Biochemist: The target is the DUF1841 domain-containing protein from Leptospirillum, and the binder is an 81-residue minibinder. Here are the two chains we start from.
Target: MNLFDRENQWRFSSIAQRKKVGPLEGEDQSIAELMDLHPELEPFWALGEGSASPQEVDGGIVNPFVHLMFHLQVQNQIEKEYPPEVKMAFLRLVEQGLSDHDALHAIIGVFADIAFRATRRAQTFDETEYVSSLSRLTVG
Starting binder: LSNYKGLSPEEKEKLVKKDSKELLKKIEDAAEESKRKGNRHKYEKLMQLKKELIEDMKNGKVDEFVLLTMFNQYIFIVNLQ

A model of the two together, with the target as the first chain:
Amino acid sequence: MNLFDRENQWRFSSIAQRKKVGPLEGEDQSIAELMDLHPELEPFWALGEGSASPQEVDGGIVNPFVHLMFHLQVQNQIEKEYPPEVKMAFLRLVEQGLSDHDALHAIIGVFADIAFRATRRAQTFDETEYVSSLSRLTVG
Amino acid sequence: LSNYKGLSPEEKEKLVKKDSKELLKKIEDAAEESKRKGNRHKYEKLMQLKKELIEDMKNGKVDEFVLLTMFNQYIFIVNLQ
């Protein structure tokens, strides 16, 4: 998934509007549920392509599209158990005391660093680095 | 981060150099704050990003797209944890 893909940006904006009217289907419903877990980002989804640029939230700056896209990617990895190290890290972090949400965010942090580098280098995502970094990921 | 749309190549180059230095300072300040607060994980991520930005600046490899992705990564690191 391209971090700056305009088709995905429009899809997220459409989902944000449609979720207000009624339940969605399949992956769109999963995305809507993720959006509801991040209510601080709700005002930005109506911006369309603007949702993919940095926005100020509670004195910080976030990119709503990028945040949700990484969240979706990691959740899919856990559901598919591929690479298997992702679910292993998730379960280990939860066992160490993190909530499900915080465990996901820790993994997303690892994924995001590698994804940003791959994007600016026009290279494929370095799965070996990802797996290695996940094996070292702990609560502290 | 500046708006680069409609600028000539020369104008973009000057602005990218200016914005790169500003981003580097933001990364340095955030790393120092993370170290002061004892957030070693965030500190290490910011120091790695700093190293990458410095290397790319030295090699003339920073354009508006590279800078955009580094700025977004900086924001993500600062605000996720």
How does the starting design sit on the target?

Structural biologist: Mostly through its third helix, with help from the second. On helix 3, the binder's Phe76 fills a greasy pocket formed by the target's His67, Phe70, Ile108, Ala112 and Phe116. Nearby, Phe65 and Leu68 lean on the target's Phe4, and Ile75 and Asn79 meet the loop around Ile61 and Val62. Gln73 hydrogen-bonds to the target's Asp113 and Arg120. On helix 2, Lys45 forms a salt bridge with Asp113, and Glu52 pairs with Arg117 and Arg120. The structures are models, and the effects on binding are likewise calculated, not measured in any experiment.

Biochemist: The starting design is our first reference. Take a variant with two mutations, L49E on helix 2 and L80G in the loop after helix 3. What happens?

Structural biologist: Predicted affinity decreases, so the reference stays. Leu49 had almost no contact with the target, and Glu49 has none. Leu80 rested against the target's His105, and Gly80 touches nothing. The loss may come partly from removing that nonpolar side chain, but the mutations were made together, so neither can be blamed alone. Lys45 also loses its contacts with the backbone of Gly109 and the side of Asp113.

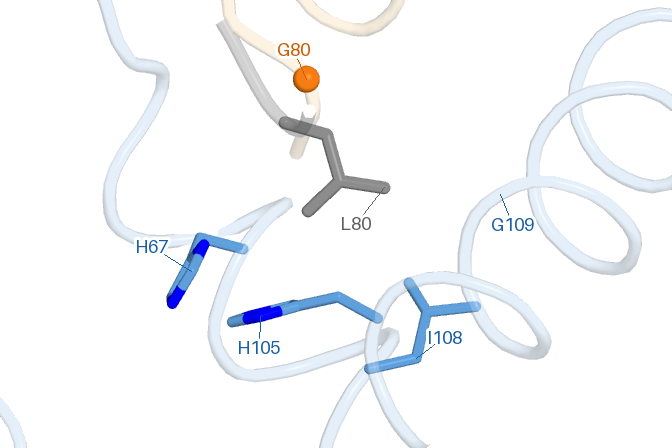
L80G, with the old side chain in gray, the new residue in orange and the target's His67, His105, Ile108 and Gly109 in blue. These views use one predicted model apiece and draw its polar contacts as dashes; the discussion ignores those that don't recur across predictions.

Biochemist: Back to the reference, then. The next variant changes two helix 3 residues facing the target's loop: I75T and N79H.

Structural biologist: The pair is predicted to be beneficial, and this variant becomes the new reference. Ile75 touched the target's Pro54, Ile61 and Val62, while Thr75 keeps only Ile61. Asn79 gives up a hydrogen bond to the backbone of Ile61, and His79 lies against Gly60 and Ile61 instead. On paper that is less contact, so the local picture doesn't explain the gain. Elsewhere, Glu52 picks up a salt bridge with the target's Arg121, which may contribute. The two mutations can't be separated here.

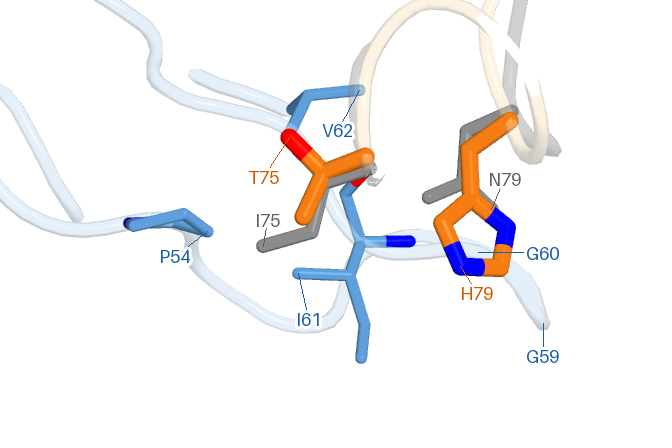
I75T and N79H beside the target's Pro54, Gly59, Gly60, Ile61 and Val62.

Biochemist: With Thr75 and His79 in place, try M70Y, also on helix 3. Met70 lies against the target's Arg120.

Structural biologist: It is predicted to be neutral, and the reference is unchanged. Tyr70 still lies along Arg120 and adds a hydrogen bond to it. Arg120 already has polar partners in the binder's Glu52 and Gln73, so one more may add little.

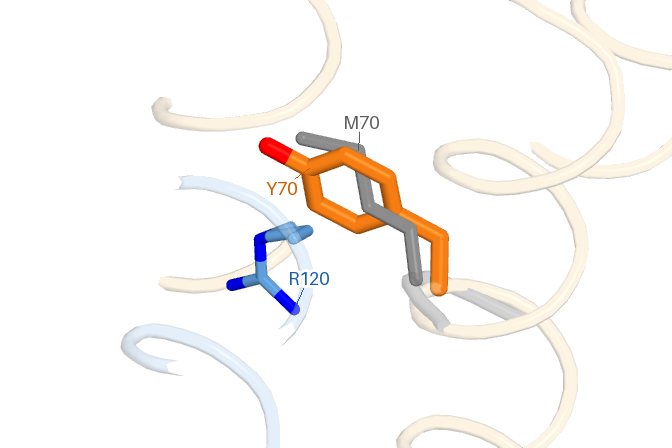
M70Y beside the target's Arg120.

Biochemist: What about Q73W? Gln73 sits mid-helix 3, touching the target's Phe116 and hydrogen-bonding to Arg120.

Structural biologist: That mutation is expected to hurt badly, and the model no longer settles on a reliable binding arrangement. The reference is kept. Tryptophan is much larger than glutamine and can't replace its amide, so a likely reason is that it neither fits this spot nor satisfies the polar groups there. With no trustworthy pose, that remains a guess.

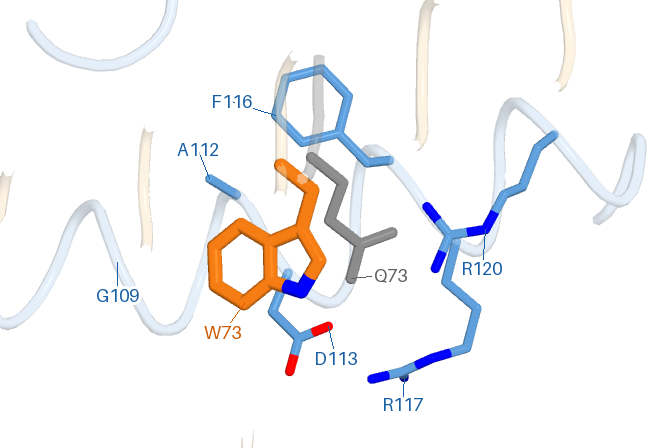
Q73W beside the target's Gly109, Ala112, Asp113, Phe116, Arg117 and Arg120.

Biochemist: Then a smaller ring at the same place, Q73H, combined with H79N, which restores the original asparagine at 79.

Structural biologist: Together they are predicted to be harmless, no better and no worse, so the reference stands. His73 keeps the contacts with Phe116 and Arg120 and adds a hydrogen bond to the target's Asp113. Asn79 regains its hydrogen bond to the backbone of Ile61. Histidine is polar and far smaller than tryptophan, which may be why it is tolerated. The result also leaves it uncertain how much His79 itself matters.

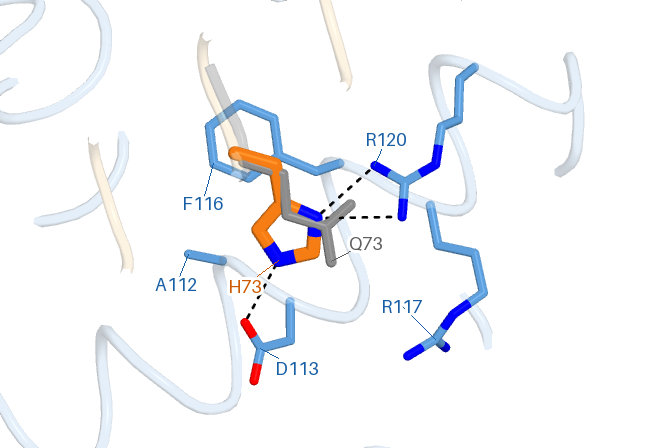
Q73H beside the target's Ala112, Asp113, Phe116, Arg117 and Arg120.

Biochemist: Position 75 again: T75K, a single mutation. Thr75 touches the target's Ile61.

Structural biologist: A predicted gain, and Lys75 joins the reference. The side chain now lies against the target's Val62 rather than Ile61, and the binder's Phe76 also reaches Val62. The loop here carries two acidic residues, Glu56 and Asp58, so a positive charge nearby is plausibly welcome, although this model shows no salt bridge.

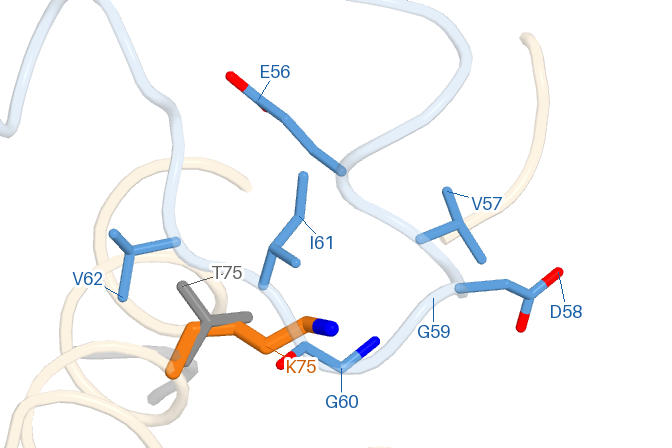
T75K beside the target's Glu56, Val57, Asp58, Gly59, Gly60, Ile61 and Val62.

Biochemist: Now a variant with Q48V on helix 2 and F76L on helix 3. Phe76 is the residue buried in the pocket.

Structural biologist: Predicted affinity falls, and the reference holds. Residue 48 makes no lasting contact with the target before or after. Phe76 touched Val62, Val66, His67, Phe70, Ala112 and Phe116, whereas Leu76 keeps only Phe70. The smaller, non-aromatic side chain probably leaves the pocket underfilled, though the mutations weren't tested apart.

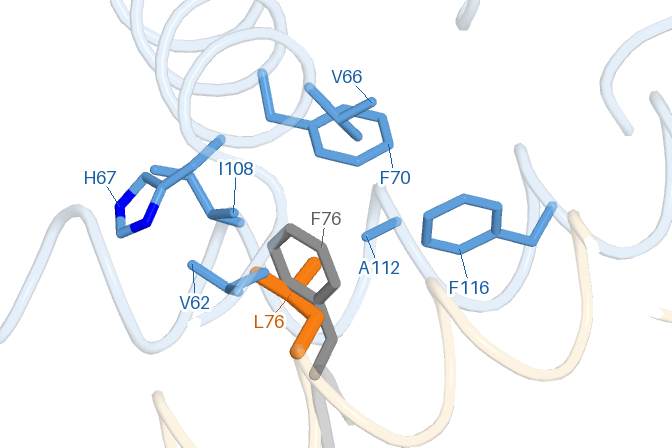
F76L beside the target's Val62, Val66, His67, Phe70, Ile108, Ala112 and Phe116.

Biochemist: M70Y once more, this time with Lys75 in the reference.

Structural biologist: Again there is no real predicted change, and Met70 stays. As before, Tyr70 keeps its contact with the target's Arg120 and gains a hydrogen bond to it. The extra bond seems not to pay on its own in either background.

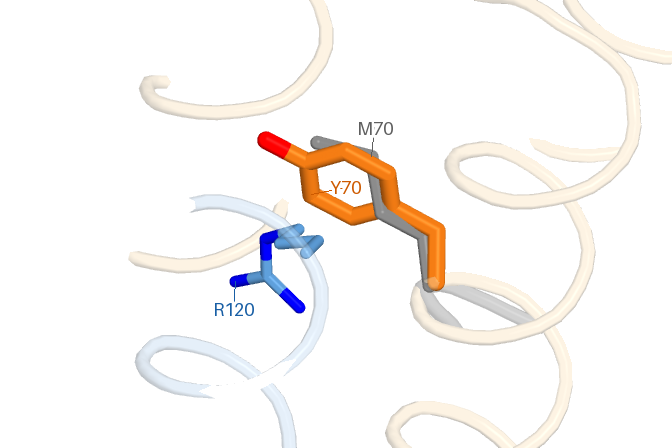
M70Y beside the target's Arg120, in the background carrying Lys75.

Biochemist: Next, E52W on helix 2 with F65L on helix 3. Glu52 forms salt bridges with the target's Arg120 and Arg121, and Phe65 touches Phe4 and Thr119.

Structural biologist: This pair is predicted to be strongly deleterious, and no dependable pose comes out of the model. The reference remains. E52W removes a negative charge facing a cluster of arginines, and that is a reasonable suspect. F65L trades an aromatic ring for a smaller side chain at the same time, so the blame can't be divided.

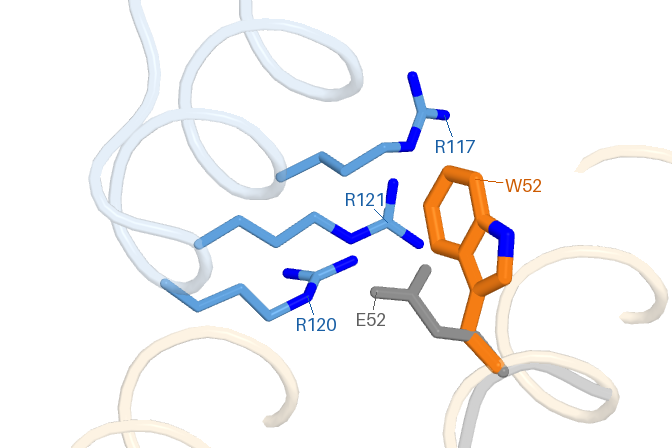
E52W beside the target's Arg117, Arg120 and Arg121, with the variant laid onto the earlier design's pose.

Biochemist: Then L1F, at the very start of the chain, with K75Y on helix 3.

Structural biologist: The combination is expected to hurt, and neither mutation is kept. Phe1 gains contact with the target's Pro54, and Tyr75 touches both Ile61 and Val62. Despite that added contact, the prediction drops. Losing the lysine's positive charge near the acidic loop may be part of it. Gln73 also loses its hydrogen bond to Asp113, and Leu80 its contact with His67.

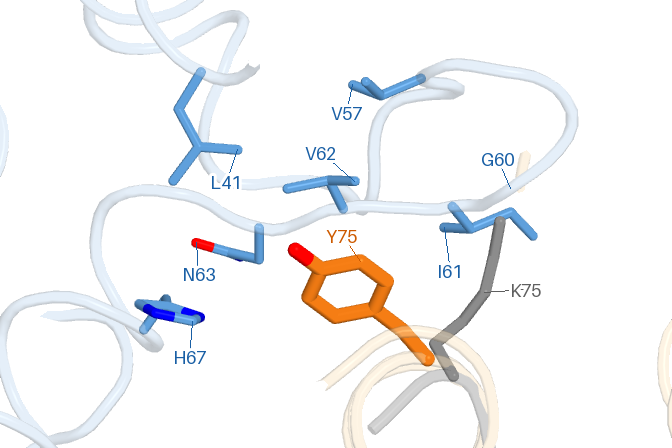
K75Y beside the target's Leu41, Val57, Gly60, Ile61, Val62, Asn63 and His67.

Biochemist: Two aromatic mutations on helix 3 next: F65W and M70F.

Structural biologist: They are predicted to be neutral together, so the reference doesn't move. Trp65 keeps Thr119 but loses the target's Phe4, and Phe70 still lies against Arg120. Both new side chains are large and aromatic, which seems acceptable here. Glu52 loses its salt bridge with Arg121, while Thr69 gains a hydrogen bond to Arg120, so gains and losses may roughly cancel.

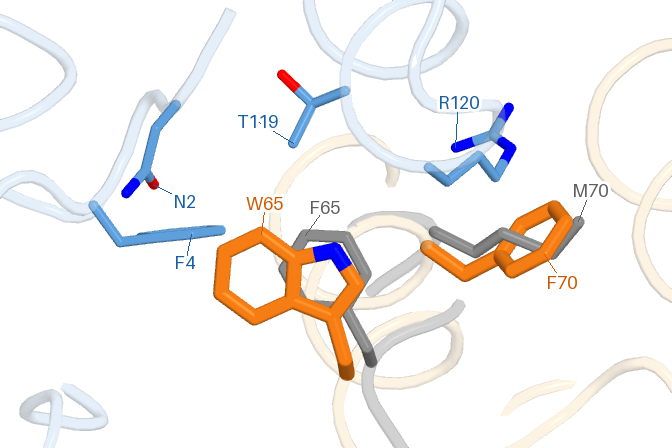
F65W and M70F beside the target's Asn2, Phe4, Thr119 and Arg120.

Biochemist: Now a triple variant: L1M at the first residue, plus M70Y and F71H on helix 3. Phe71 touches the target's Val57.

Structural biologist: This one is predicted to be helpful, and all three mutations enter the reference. Met1 only grazes the target's Glu56. Tyr70 makes its familiar hydrogen bond to Arg120. His71 swaps the contact with Val57 for a hydrogen bond to Glu56, a sensible polar match for an acidic residue. M70Y was neutral alone in two earlier backgrounds, so the gain probably needs L1M, F71H or the combination, but nothing isolates which.

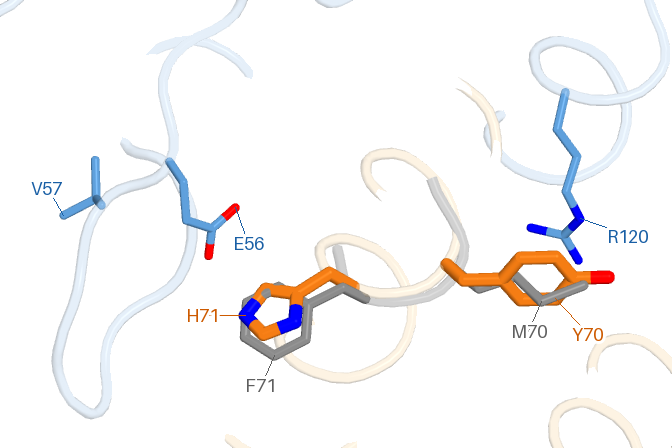
F71H and M70Y beside the target's Glu56, Val57 and Arg120.

Biochemist: On that new reference, try T69M on helix 3. Thr69 lies against the target's Arg120.

Structural biologist: Predicted affinity decreases, and Thr69 is retained. Met69 actually touches more of the target, adding Phe4 and Thr119 to Arg120. But the binder's Phe65 and Asn72 both lose their contact with Phe4. The bulkier side chain may be crowding its neighbors, so its own contacts come at their expense.

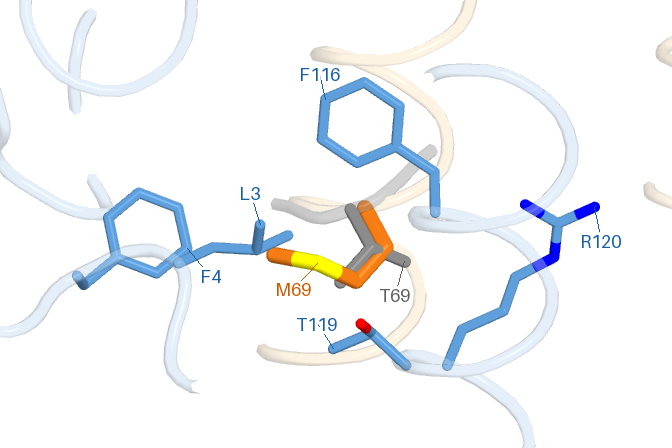
T69M beside the target's Leu3, Phe4, Phe116, Thr119 and Arg120.

Biochemist: Another triple on helix 3: Y70V, N72R and F76D. Asn72 touches the target's Phe4 and Phe116, and Phe76 is still in its pocket.

Structural biologist: A large predicted loss, with no believable pose for the complex. The reference is untouched. F76D would put a negative charge where a greasy ring had been surrounded by mostly nonpolar residues, which is probably costly. The other two mutations change size and charge too, so their shares are unknown.

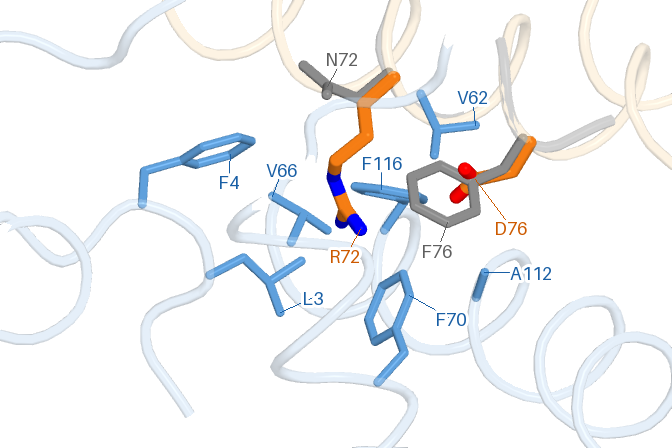
F76D and N72R beside the target's Leu3, Phe4, Val62, Val66, Phe70, Ala112 and Phe116, with the variant laid onto the earlier design's pose.

Biochemist: Now K75I by itself, which puts back the residue the starting design had there. What does Lys75 do in the current reference?

Structural biologist: It forms a salt bridge with the target's Glu56 and hydrogen bonds to the backbone of Val57, Gly59 and Ile61. K75I is predicted to be strongly harmful, so the lysine stays. Ile75 keeps only a nonpolar contact with Val62. An uncharged side chain can't replace the salt bridge or those hydrogen bonds, and that is the likeliest reason for the drop.

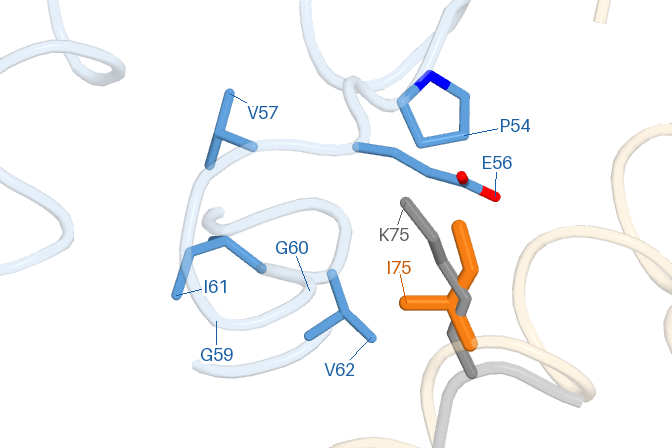
K75I beside the target's Pro54, Glu56, Val57, Gly59, Gly60, Ile61 and Val62.

Biochemist: Next, L68D, T69I and F76Y together, all on helix 3. Leu68 touches the target's Phe4.

Structural biologist: The trio is predicted to be highly damaging, again without a reliable pose, and the reference carries on. L68D sets a charged group where a nonpolar one met Phe4, a poor match in principle. F76Y adds a polar hydroxyl to the ring in the pocket, and T69I removes a polar group near Arg120. Any of them could matter.

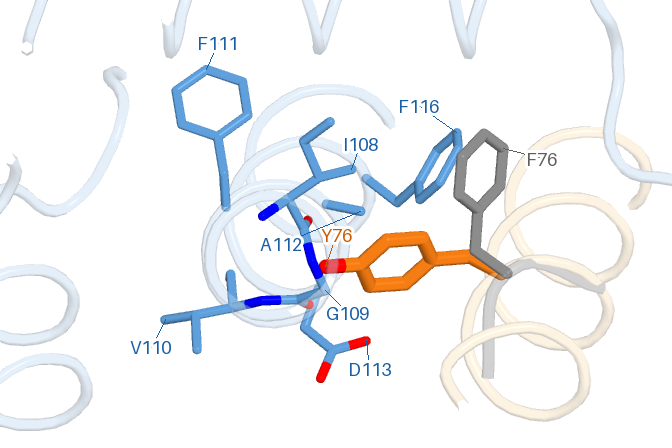
F76Y beside the target's Ile108, Gly109, Val110, Phe111, Ala112, Asp113 and Phe116, with the variant laid onto the earlier design's pose.

Biochemist: A gentler change at 68, then: L68F alone.

Structural biologist: Still a predicted loss, and Leu68 remains. Phe68 keeps the target's Phe4 and adds Pro54, so the contacts don't explain the result. The larger ring may fit less comfortably, but the model doesn't show that directly.

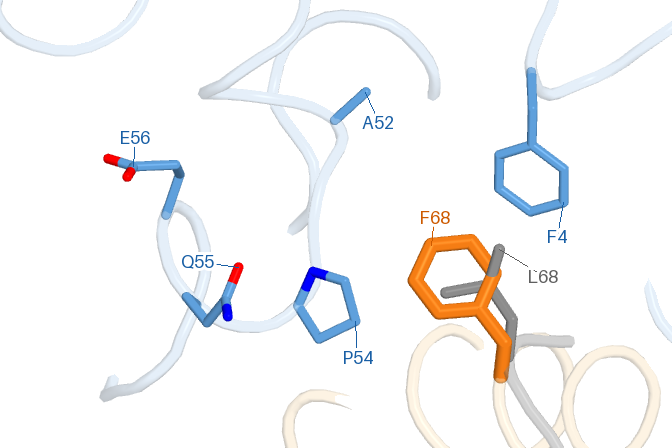
L68F beside the target's Phe4, Ala52, Pro54, Gln55 and Glu56.

Biochemist: And L80Y, in the loop after helix 3? Leu80 now touches the target's His67, His105 and Ile108.

Structural biologist: It is expected to hurt a great deal, so the reference keeps its leucine. Tyr80 holds on to both histidines, gains a hydrogen bond to His67 and reaches Val62, losing only Ile108. Those contacts would not suggest a large drop, and the cause stays open.

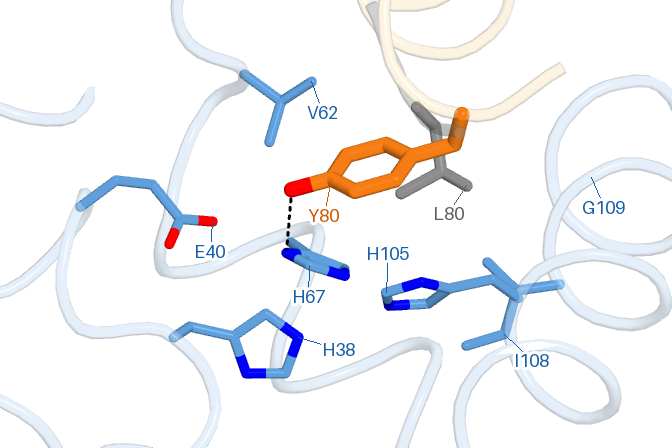
L80Y beside the target's His38, Glu40, Val62, His67, His105, Ile108 and Gly109.

Biochemist: One more pair on helix 3: F65Q and T69N. Phe65 touches the target's Phe4 and Thr119.

Structural biologist: Predicted to be severely deleterious, and neither is adopted. Gln65 loses all steady contact with the target. Asn69 does well locally, with hydrogen bonds to Arg120 and to the backbone of Phe116. Losing the aromatic ring at 65 probably outweighs that, though the mutations came as a pair.

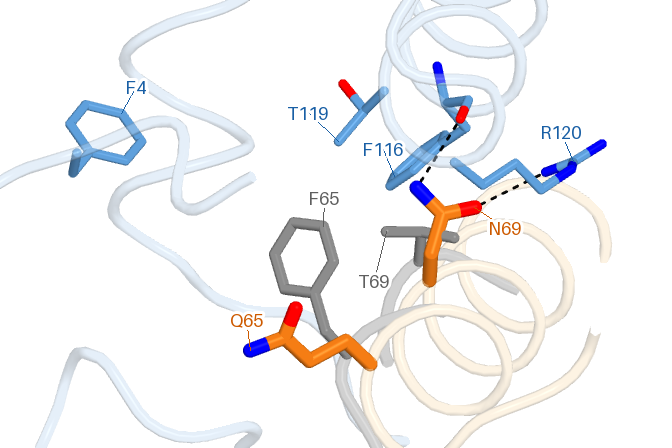
T69N and F65Q beside the target's Phe4, Phe116, Thr119 and Arg120.

Biochemist: So which design finishes on top?

Structural biologist: The reference set by the L1M, M70Y and F71H variant. It differs from the start by L1M, M70Y, F71H, I75K and N79H, and its predicted gain over the starting design is large.
Final binder: MSNYKGLSPEEKEKLVKKDSKELLKKIEDAAEESKRKGNRHKYEKLMQLKKELIEDMKNGKVDEFVLLTYHNQYKFIVHLQ

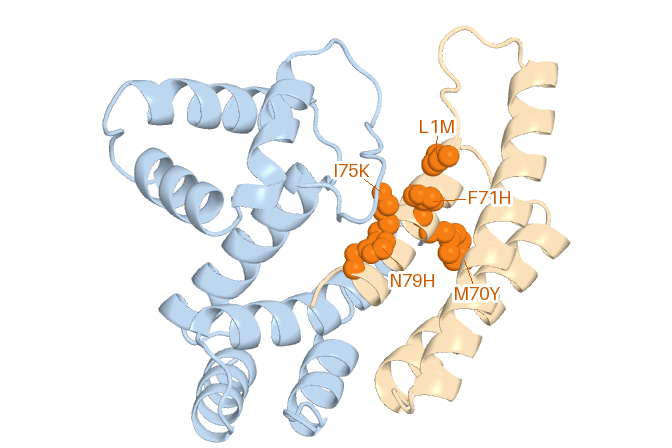
The whole final complex, with the target in pale blue, the binder in pale orange and the side chains that differ from the start as orange spheres.

Biochemist: What, then, does this target want from a binder?

Structural biologist: The predictions favor a helix with a greasy center and polar, charged edges. At 76, keep phenylalanine for the pocket around the target's Phe70 and Phe116; leucine, aspartate and tyrosine all appeared in losing variants, though always with other mutations. At 75, use lysine to meet Glu56 and the loop backbone. It beat threonine, and isoleucine was much worse, both in single-mutation tests.

At 73, stay polar and moderate in size: glutamine works, histidine looks tolerable and tryptophan does not. At 65, a large aromatic seems to suit Phe4 and Thr119, since tryptophan passed in a pair while leucine and glutamine sat in failing ones. Leave 68 as leucine and 69 as threonine, because even enlarging them was unfavorable. Leucine is also the best choice seen at 80, for reasons the contacts don't reveal.

At 52, a negative charge facing the arginines makes sense, although its one replacement was tested alongside F65L. Position 70 is forgiving: methionine, tyrosine and phenylalanine all lie against Arg120. Histidine at 71 can pair with Glu56, but its separate value is unproven, as is that of histidine at 79. Above all, avoid judging a mutation by added contact alone, because T69M, L68F and L80Y each gained some and were still predicted to bind less well.